An aspartate in a loop, with glutamates close by on either side, marks this site on male specific serum polypeptide beta 2 from tephritid fruit flies. The binder is an antibody Fv. All structures and changes in binding described here are predictions, and none has been measured.

Target sequence: MKYFIVILAAVVLAQAADDDYKLKTPEEFNAMARECHREFPFSKELQNQEDNLDFSDDETVRKYEVCFYRKLGILDADNNFNGDRLVKQFEAVLDVEGIEQKVNNCVDKNEQGRPVDEYVSRIQRCIDKTDIAPNLLKVIGKL

Starting antibody: VH: QVQLVQSGAEVKKPGASVKVSCKAFGYTFTDYAIHWVRQAPGQGLEWVGWIDPDSGDTNYAQKFQGRVTMTRDTSISTAYMELSRLRSDDTAVYYCARPLNRRPRLRIWGQGTMVTVSS VL: DIQMTQSPSSVSASVGDRVTIACRASESIGFGLNWYQQRPGKAPQLLIYAASILASGVPSRFSGSGSGTDFTLTINSLQPEDFATYYCQQDDSTSVTFGGGTKLEIK

A model of the two together, with the target as the first chain:
């Protein structure tokens, strides 16, 4: 019993999980969006869909979204989407109510193993139904 | 509609305590911190501290440590700030305010409570 | 606590002028800097957040810049409604601090 108590206390004190994610500045956030639009250019039709937050399923849009979230450091090389990082980054550059709840309602772990572009697109379409999306467009210079 | 409504003006003598209330309307009270900010007549804004209404955790400006106590009653969606051992330079308007998310960008402000400390 | 120093403490200007207000933090706060406008007898209103992003409904004549320790609020082409007191505020730490304020008065 005595040794069990000591072991538990040591384990609790030793557990320091830390994420050293560097928040992107508003300028970096905008620049990464521009870079991804340059790499995956939107047609006039897609630009109109973006302005209205009413995307049809489109390969160019999905590639843009993967590009964007990789540059932000939200989507990692193993295709894990980091919801905690997304919450922190959105809170840093958006003045929107309840960002944590809104993001957490949209992010999942891709347990079905869908292709990364479909996975990221599913998350983004969910976020598009919230007031995060129009504010995100403002930061990236689209509104 | 989201709003914060504070208790009325107070007049106190030096050495007394004051307790200001801040009642929340139109949102889930426990979802956002309540900040307290004061402003002496003709002076700038001074942050006093915050309370997390869900946990009851607080964080106070160093200047107020040992003199301020922030509490809440979640059953009536009300936050409180108590300042003890009052001095004349505690004369100020005291505001409660809340952010829209965890970043303390204070977007929603109470109407303010004038606290006058005079002998 | 992080100290925030504003300069100047007051400025006298005319409608149509360009005004610049400085804010300096005692240690790096990244881009965690907000600007508030306060009219007499009113609560402060958020003007700029994240050093450079305009709050909703804020006119484009307002702009913010800076990172780390040095930040600037600029008002291009002052309007009569812009005569108020301006405060910077850091949100990079669990504690909040405001600058001392800058009173913008009509010349």
């Amino acid at each position: 019993m005595k040794y069990f108590i000591v072991i538990l206390a040591a384990v609790v004190l030793a557990q320091a999980a830390d994420d050293d994610y560097k928040l992107k500045t508003p300028e970096e956030f905008n620049a990464m969006a521009r870079e991804c639009h340059r790499e995956f250019p939107f047609s006039k039709e897609l630009q109109n869909q973006e302005d209205n937050l009413d995307f049809s399923d489109d390969e160019t849009v999905r590639k843009y979204e993967v590009c964007f979230y990789r540059k932000l450091g939200i989507l990692d090389a193993d295709n894990n989407f980091n919801g905690d990082r997304l919450v922190k980054q959105f809170e840093a550059v958006l003045d929107v109510e309840g960002i944590e709840q809104k993001v957490n309602n949209c992010v999942d772990k891709n347990e079905q193993g869908r292709p990364v572009d479909e996975y990221v697109s599913r998350i983004q379409r969910c976020i598009d139904k919230t007031d995060i999306a129009p504010n995100l467009l403002k930061v990236i210079g689209k509104l | 509609q989201v709003q914060l409504v504070q208790s009325g003006a107070e007049v106190k003598k030096p050495g007394a305590s004051v307790k200001v209330s801040c009642k929340a309307f139109g949102y889930t009270f426990t979802d956002y911190a309540i900040h307290w900010v004061r402003q002496a007549p003709g002076q700038g804004l001074e942050w006093v501290g915050w309370i997390d209404p869900d946990s009851g955790d607080t964080n106070y400006a160093q200047k107020f440590q040992g003199r301020v106590t922030m509490t809440r009653d979640t059953s009536i969606s009300t936050a409180y700030m108590e300042l003890s051992r009052l001095r004349s330079d505690d004369t100020a308007v005291y505001y409660c305010a809340r952010p829209l998310n965890r970043r303390p960008r204070l977007r929603i402000w109470g109407q303010g409570t004038m606290v006058t400390v005079s002998s | 606590d992080i100290q925030m120093t504003q300069s100047p403490s007051s400025v006298s200007a005319s409608v149509g002028d360009r005004v610049t207000i400085a804010c300096r933090a005692s240690e790096s706060i990244g881009f965690g800097l907000n600007w508030y406008q306060q009219r007499p007898g009113k609560a402060p209103q958020l003007l700029i957040y994240a050093a450079s992003i305009l709050a909703s409904g804020v006119p484009s004549r307002f702009s913010g810049s800076g990172s780390g320790t040095d930040f600037t609020l600029t008002i291009n082409s002052l309007q009569p409604e812009d005569f108020a007191t301006y405060y910077c505020q850091q949100d990079d730490s669990t504690s909040v601090t405001f600058g001392g304020g800058t009173k913008l008065e009509i010349k």

Antibody residues carry H: or L: for the heavy or light chain, and target residues have no prefix. Numbering is sequential along each chain and follows no antibody scheme.

At the start, that aspartate, Asp95, forms a salt bridge with H:Arg107 and lies against L:Tyr49. Other CDR-H3 arginines pair with Glu91, Glu97 and Glu100, while L:Phe31 and L:Ile53 cover a less polar patch around Pro26.

## Heavy 98 and 100

What does H:Arg98Ser + H:Leu100Asn do to the complex?

It is predicted to destabilize it severely, so the parent sequence stays. In the parent's CDR-H3, H:Arg98 forms a salt bridge with Glu97, and H:Leu100 rests on Asp95, Val96 and Glu97. The mutant cannot be placed reliably. Lost charge pairing and lost packing are both plausible causes.

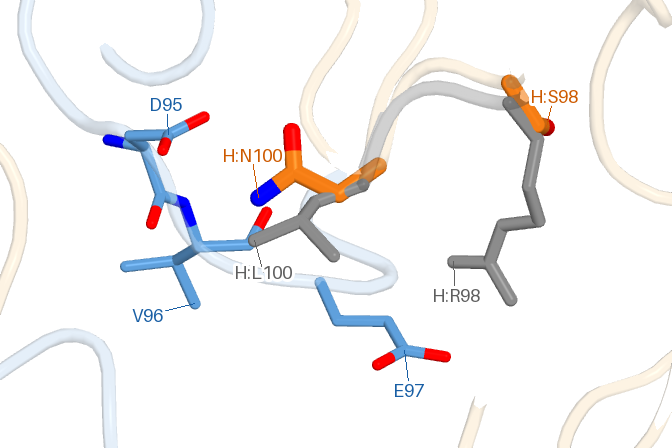
H:Arg98Ser + H:Leu100Asn is laid onto the parent pose, with old side chains gray, new ones orange, and target residues Asp95, Val96 and Glu97 blue. The close-ups each come from a single predicted structure, whose polar contacts are dashed; the text follows the consensus of the predictions, so the two can differ.

## Heavy 101

How does the polar exchange H:Asn101Thr fare?

By the model, this mutant is far less likely to bind, and it is set aside. H:Asn101 touches Glu91 and hydrogen-bonds to the Val96 backbone. Threonine is shorter and branches near the main chain, but with no dependable pose, the contacts do not explain the penalty in this parent sequence.

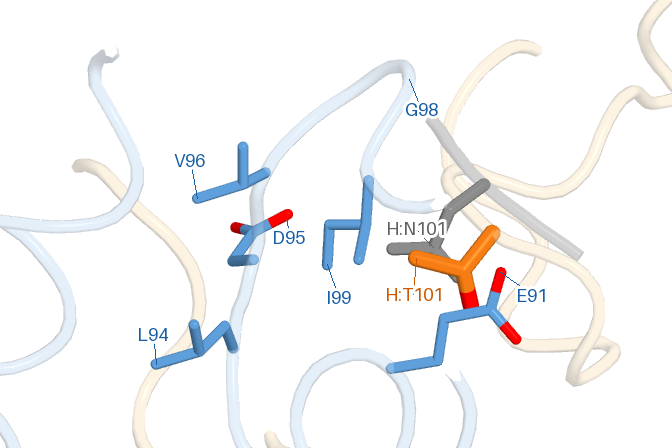
H:Asn101Thr is shown near Glu91, Leu94 and Val96.

## Heavy 98 and 105

What follows from H:Arg98Asn + H:Arg105Asn?

The pair is predicted to impair binding greatly and is not kept. In the parent, H:Arg98 pairs with Glu97, while H:Arg105 hydrogen-bonds to the backbone of Glu91, Ala92 and Leu94. No trustworthy pose emerges. Asparagine probably lacks the reach and charge for this acidic surface, though neither mutation is tested alone.

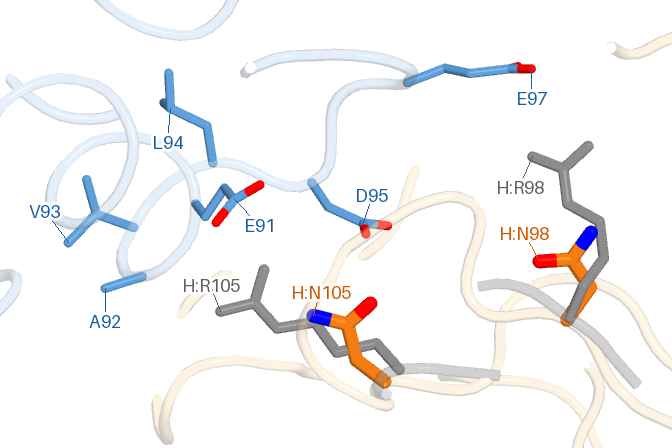
H:Arg98Asn + H:Arg105Asn is overlaid on the parent pose beside Glu91, Ala92, Leu94 and Glu97.

## Light 32

What happens when L:Gly32Leu adds a side chain to CDR-L1?

Binding is predicted to improve, and this mutant becomes the parent sequence. Glycine has no steady target contact, and leucine only grazes Leu23. Elsewhere, H:Arg102 gains packing against Glu100, and the L:Leu54 backbone loses its hydrogen bond to Lys138. With so little direct contact, leucine may help by restraining the loop.

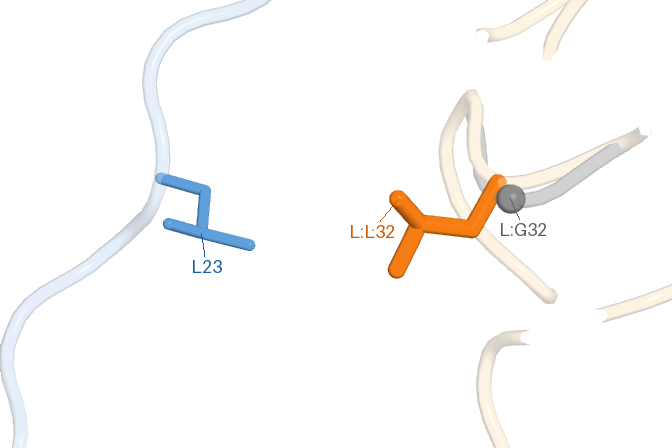
L:Gly32Leu appears next to Leu23.

## Light 32 again

How does an aromatic ring, L:Leu32Tyr, compare?

It is predicted to destabilize the complex, so leucine stays. Tyrosine lies against Leu23 where leucine merely brushes it, but L:Phe31 loses its own contact with Leu23, and H:Arg102 its packing with Glu100. The ring seems to gain its contact at a neighbour's expense.

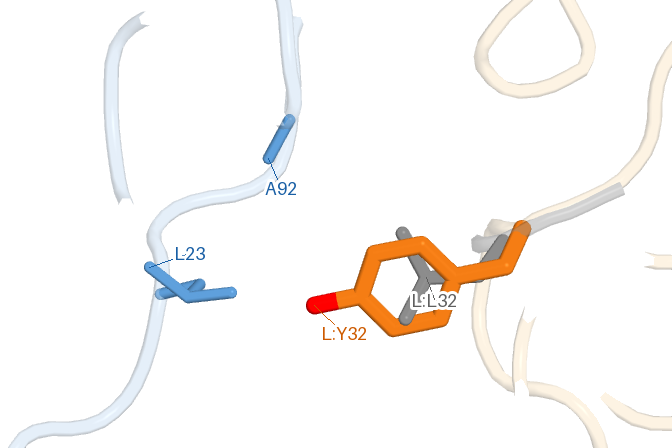
L:Leu32Tyr is drawn with Leu23 and Ala92.

## Heavy 31

What is the effect of H:Asp31Ser in CDR-H1?

Predicted binding is about the same, and the parent sequence is retained. The pose shifts, but neither residue makes a lasting target contact. Removing a negative charge might suit an acidic target, yet this one apparently lies too far out to matter.

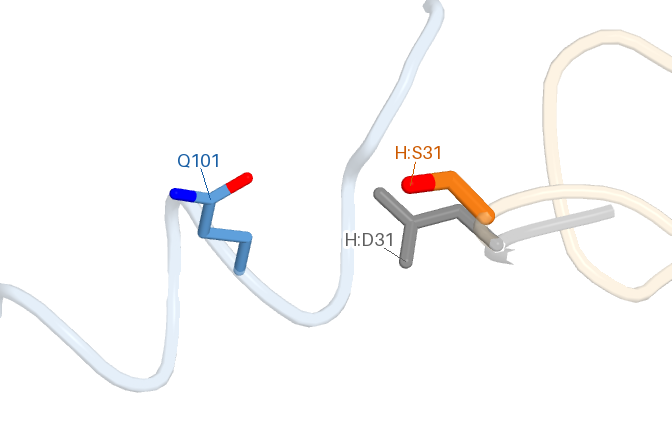
H:Asp31Ser is shown with Gln101.

## Light 31

How does the complex respond to L:Phe31Thr?

The mutation is predicted to destabilize it strongly and is dropped. Phenylalanine spans Leu23, Lys24, Thr25, Pro26 and Ala92, whereas threonine reaches only Thr25 and Pro26. The pose moves, and L:Tyr49 loses its packing and hydrogen bond with Val93. A broad ring probably ties these separate target segments to the antibody.

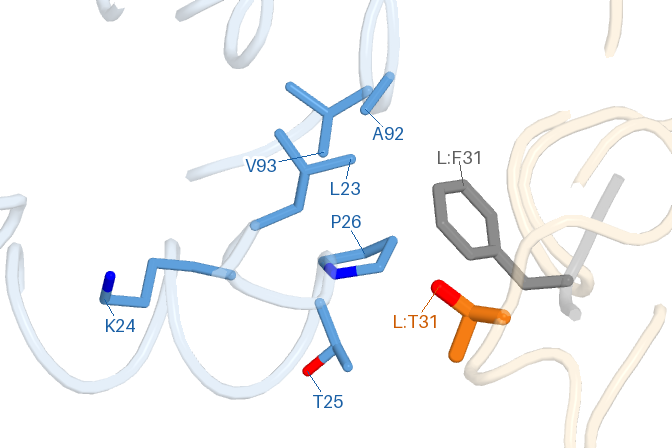
L:Phe31Thr faces Leu23 through Pro26, Ala92 and Val93.

## Light 52

What does the extra methyl group of L:Ser52Thr do?

The model finds this mutant about as likely to bind, and serine remains. Both residues only skim Pro26 and Glu27 from CDR-L2, which suggests a position on the rim. L:Tyr49 loses its Val93 contacts here too, without evident cost.

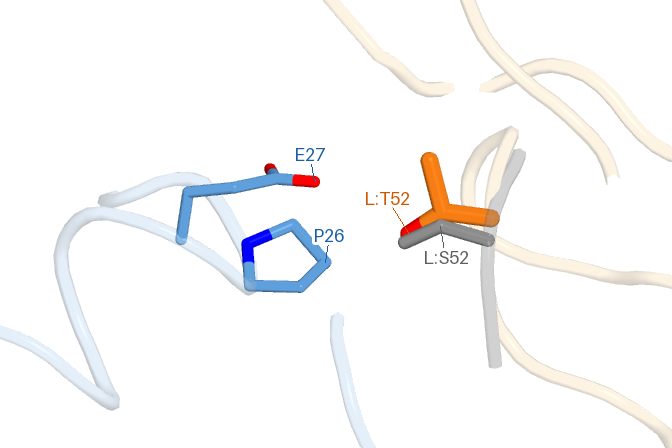
L:Ser52Thr sits beside Pro26 and Glu27.

## Heavy 101 again

What comes of the hydrophobic substitution H:Asn101Ile?

It is predicted to impair binding severely, leaving the parent sequence unchanged. Asparagine rests against Glu91, while the mutant has no reliable placement. A bulky nonpolar group may fit poorly beside that glutamate, but there are no new contacts to confirm this.

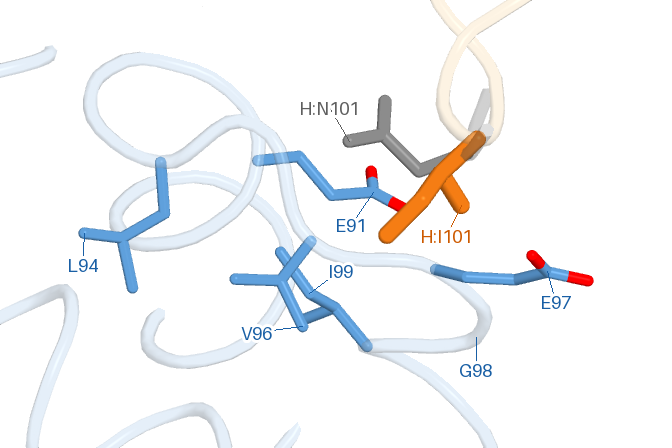
H:Asn101Ile is superimposed on the parent pose near Glu91, Val96 and Gly98.

## Heavy 102 and light 31

How does H:Arg102Tyr + L:Phe31His fare?

The model makes this mutant far less likely to bind, and it is discarded. In the parent, H:Arg102 contacts Glu91 and forms a salt bridge with Glu100, while L:Phe31 covers the Pro26 patch. The mutant's pose is uncertain. Tyrosine removes a charge and histidine makes the ring more polar, so either could contribute.

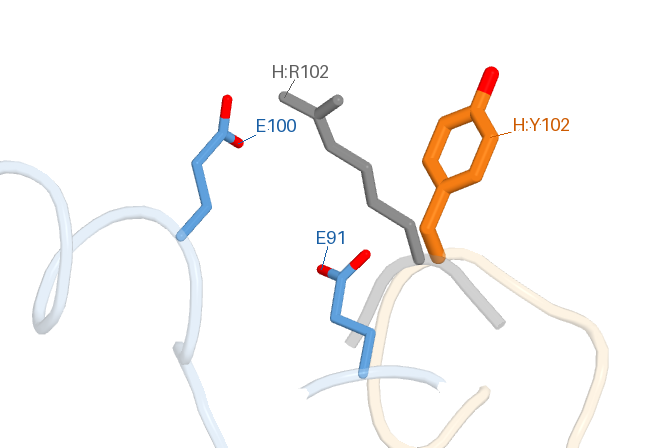
H:Arg102Tyr is laid onto the parent pose with Glu91 and Glu100.

## Light 53

What does a larger side chain, L:Ile53Trp, do in CDR-L2?

It is predicted to impair binding, so isoleucine stays. Tryptophan keeps isoleucine's contacts with Pro26 and Val139 but loses Val93. L:Tyr49 also parts from Val93, and H:Leu100 from Val96. The indole may be too large to let the surfaces close.

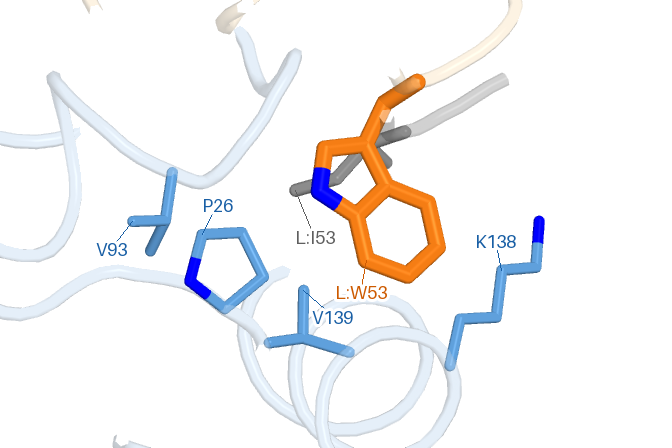
L:Ile53Trp is shown among Pro26, Val93, Lys138 and Val139.

## Light 92

What results from L:Asp92Tyr in CDR-L3?

This mutation is predicted to stabilize the complex and joins the parent sequence. Neither residue touches the target steadily, so contacts do not explain the gain. Less negative charge near an acidic partner is one possibility.

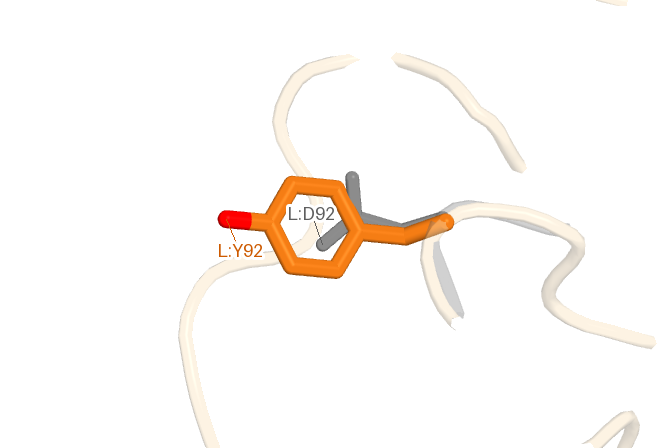
L:Asp92Tyr is shown with no target residue close enough to draw.

## Heavy 100

How does H:Leu100Asp affect binding?

By the model, binding becomes much less likely, and leucine is retained. It lies along Asp95 and Glu97, with a main-chain hydrogen bond to Gly98. The mutant yields no credible pose, plausibly because a carboxylate here would be repelled by those acidic residues.

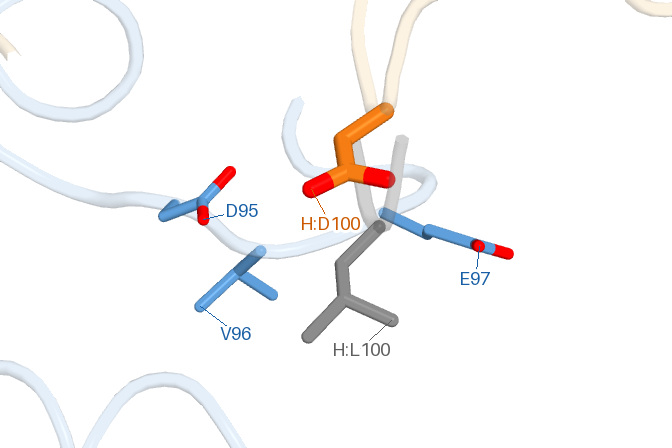
H:Leu100Asp appears by Asp95, Val96 and Glu97.

## Light 31 and 32

What do the adjacent mutations L:Phe31Tyr + L:Leu32Pro do?

Together they are predicted to destabilize the complex greatly, and neither is kept. In this parent, L:Phe31 covers Leu23 through Pro26 and Ala92, while L:Leu32 has no steady contact. The mutant cannot be positioned with confidence. Proline could distort CDR-L1, or the added hydroxyl could fit poorly.

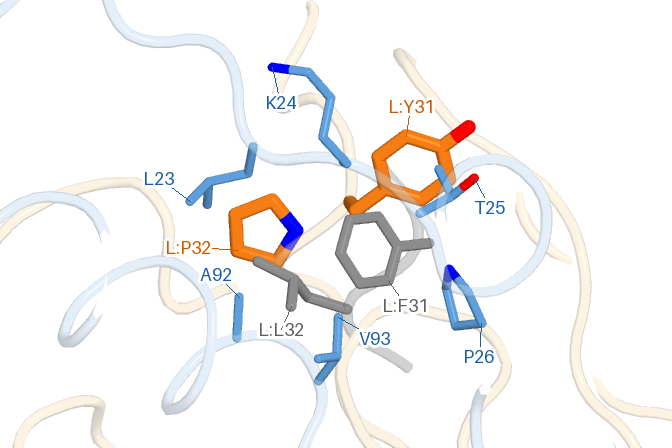
L:Phe31Tyr + L:Leu32Pro is drawn against Leu23 through Pro26, Ala92 and Val93.

## Heavy 107 and light 49

What happens when H:Arg107Asn + L:Tyr49Arg moves a positive charge between chains?

The exchange is predicted to impair binding and is not carried forward. H:Asn107 hydrogen-bonds to Asp95 in place of a salt bridge. L:Arg49, in the framework, now pairs with Asp95, as does H:Arg105, but it lacks tyrosine's packing on Val93.

CDR-L1 gains some packing, yet CDR-H3 loses hydrogen bonds to Val96 and Gly98, and H:Arg103 leaves Glu91. The new salt bridges apparently do not make up for the altered fit.

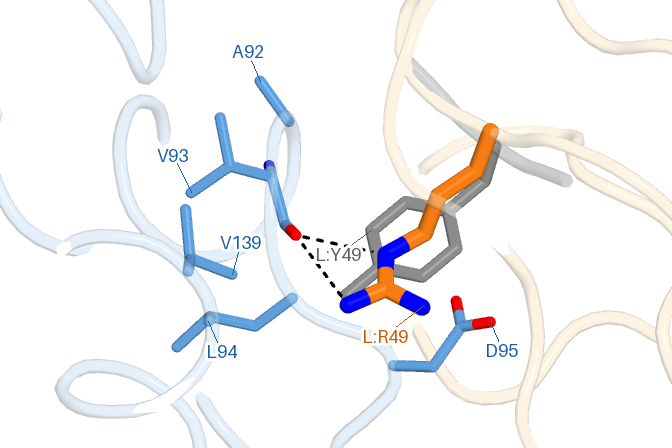
L:Tyr49Arg is shown near Val93, Leu94 and Asp95.

## Heavy 100 again

How does a positive charge, H:Leu100Arg, fare here?

Predicted binding is essentially unchanged, and the parent sequence keeps leucine. Arginine still lies against Asp95 and Glu97 but forms no salt bridge. CDR-H3 loses hydrogen bonds to Gly98 and Val96 and packing on Glu100, while gaining contacts with Glu91 and Ala92. Arginine's aliphatic stem may stand in for leucine.

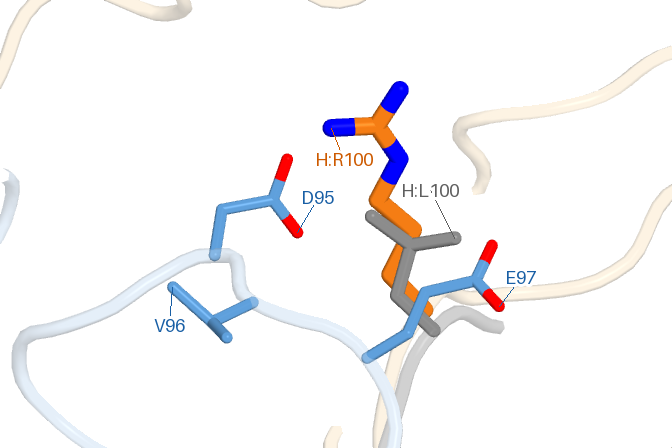
H:Leu100Arg lies beside Asp95, Val96 and Glu97.

## Heavy 101 and light 95

What is the outcome of H:Asn101Thr + L:Ser95Arg?

The pair is predicted to improve binding, and both mutations are carried forward. H:Thr101 keeps the Glu91 contact without the hydrogen bond to Val96, and H:Arg105 gains a salt bridge with Asp95. Neither L:Ser95 nor L:Arg95 contacts the target steadily, though the added charge may attract it from a distance.

H:Asn101Thr alone is strongly disfavoured in the starting antibody, so its effect appears to depend on context. The difference could come from L:Arg95 or from the earlier light-chain mutations.

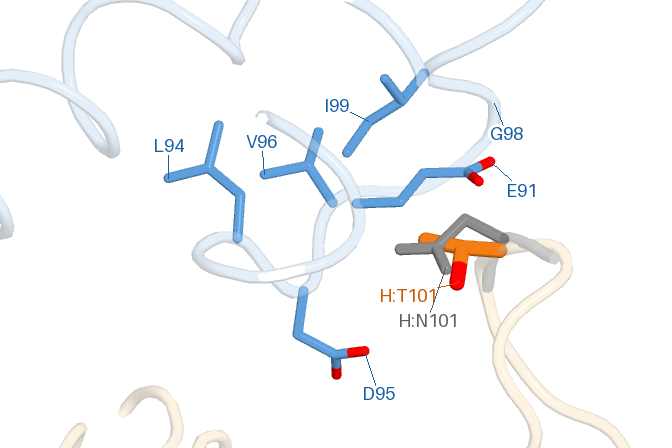
H:Asn101Thr is shown with Glu91, Asp95 and Val96.

## The resulting antibody

The best design in the series carries H:Asn101Thr + L:Gly32Leu + L:Asp92Tyr + L:Ser95Arg. By the model, it is far more likely to bind than the start, and its interface is predicted with confidence.

Final antibody: VH: QVQLVQSGAEVKKPGASVKVSCKAFGYTFTDYAIHWVRQAPGQGLEWVGWIDPDSGDTNYAQKFQGRVTMTRDTSISTAYMELSRLRSDDTAVYYCARPLTRRPRLRIWGQGTMVTVSS VL: DIQMTQSPSSVSASVGDRVTIACRASESIGFLLNWYQQRPGKAPQLLIYAASILASGVPSRFSGSGSGTDFTLTINSLQPEDFATYYCQQDYSTRVTFGGGTKLEIK

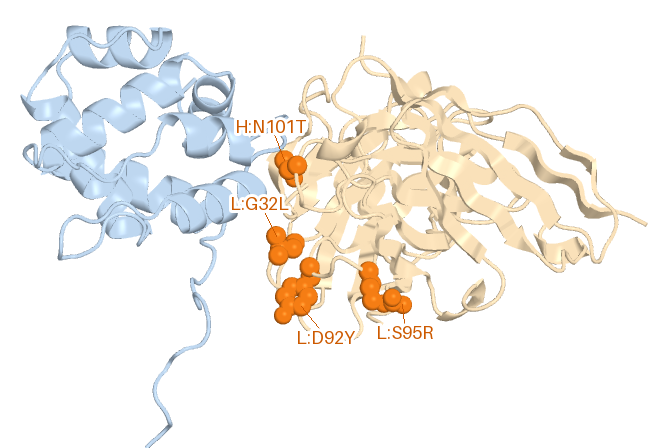
The whole complex shows the target in pale blue, the antibody in pale orange, and side chains that differ from the start as orange spheres.

## What this target wants

The predictions favour an arginine-rich CDR-H3 along the acidic stretch from Glu91 to Glu100. H:Arg98 pairs with Glu97, H:Arg102 with Glu91 and Glu100, and H:Arg105 and H:Arg107 with Asp95, although these arginines are only ever replaced in double mutants. Heavy position 100 suits a side chain with aliphatic length, leucine or arginine. Heavy 101 takes a small polar residue, with threonine favoured only in the final context.

On the light chain, the predictions favour closely fitted packing: L:Phe31 across the Pro26 patch, L:Tyr49 along Val93 to Asp95, and a medium-sized L:Ile53 against Pro26, Val93 and Val139. Leucine at light 32 and tyrosine at light 92 improve predicted binding with little or no direct contact.

They argue against replacing the CDR-H3 arginines with neutral residues, placing an acid at heavy 100 or isoleucine at heavy 101, shrinking the ring at light 31, or putting large aromatics at light 32 and 53.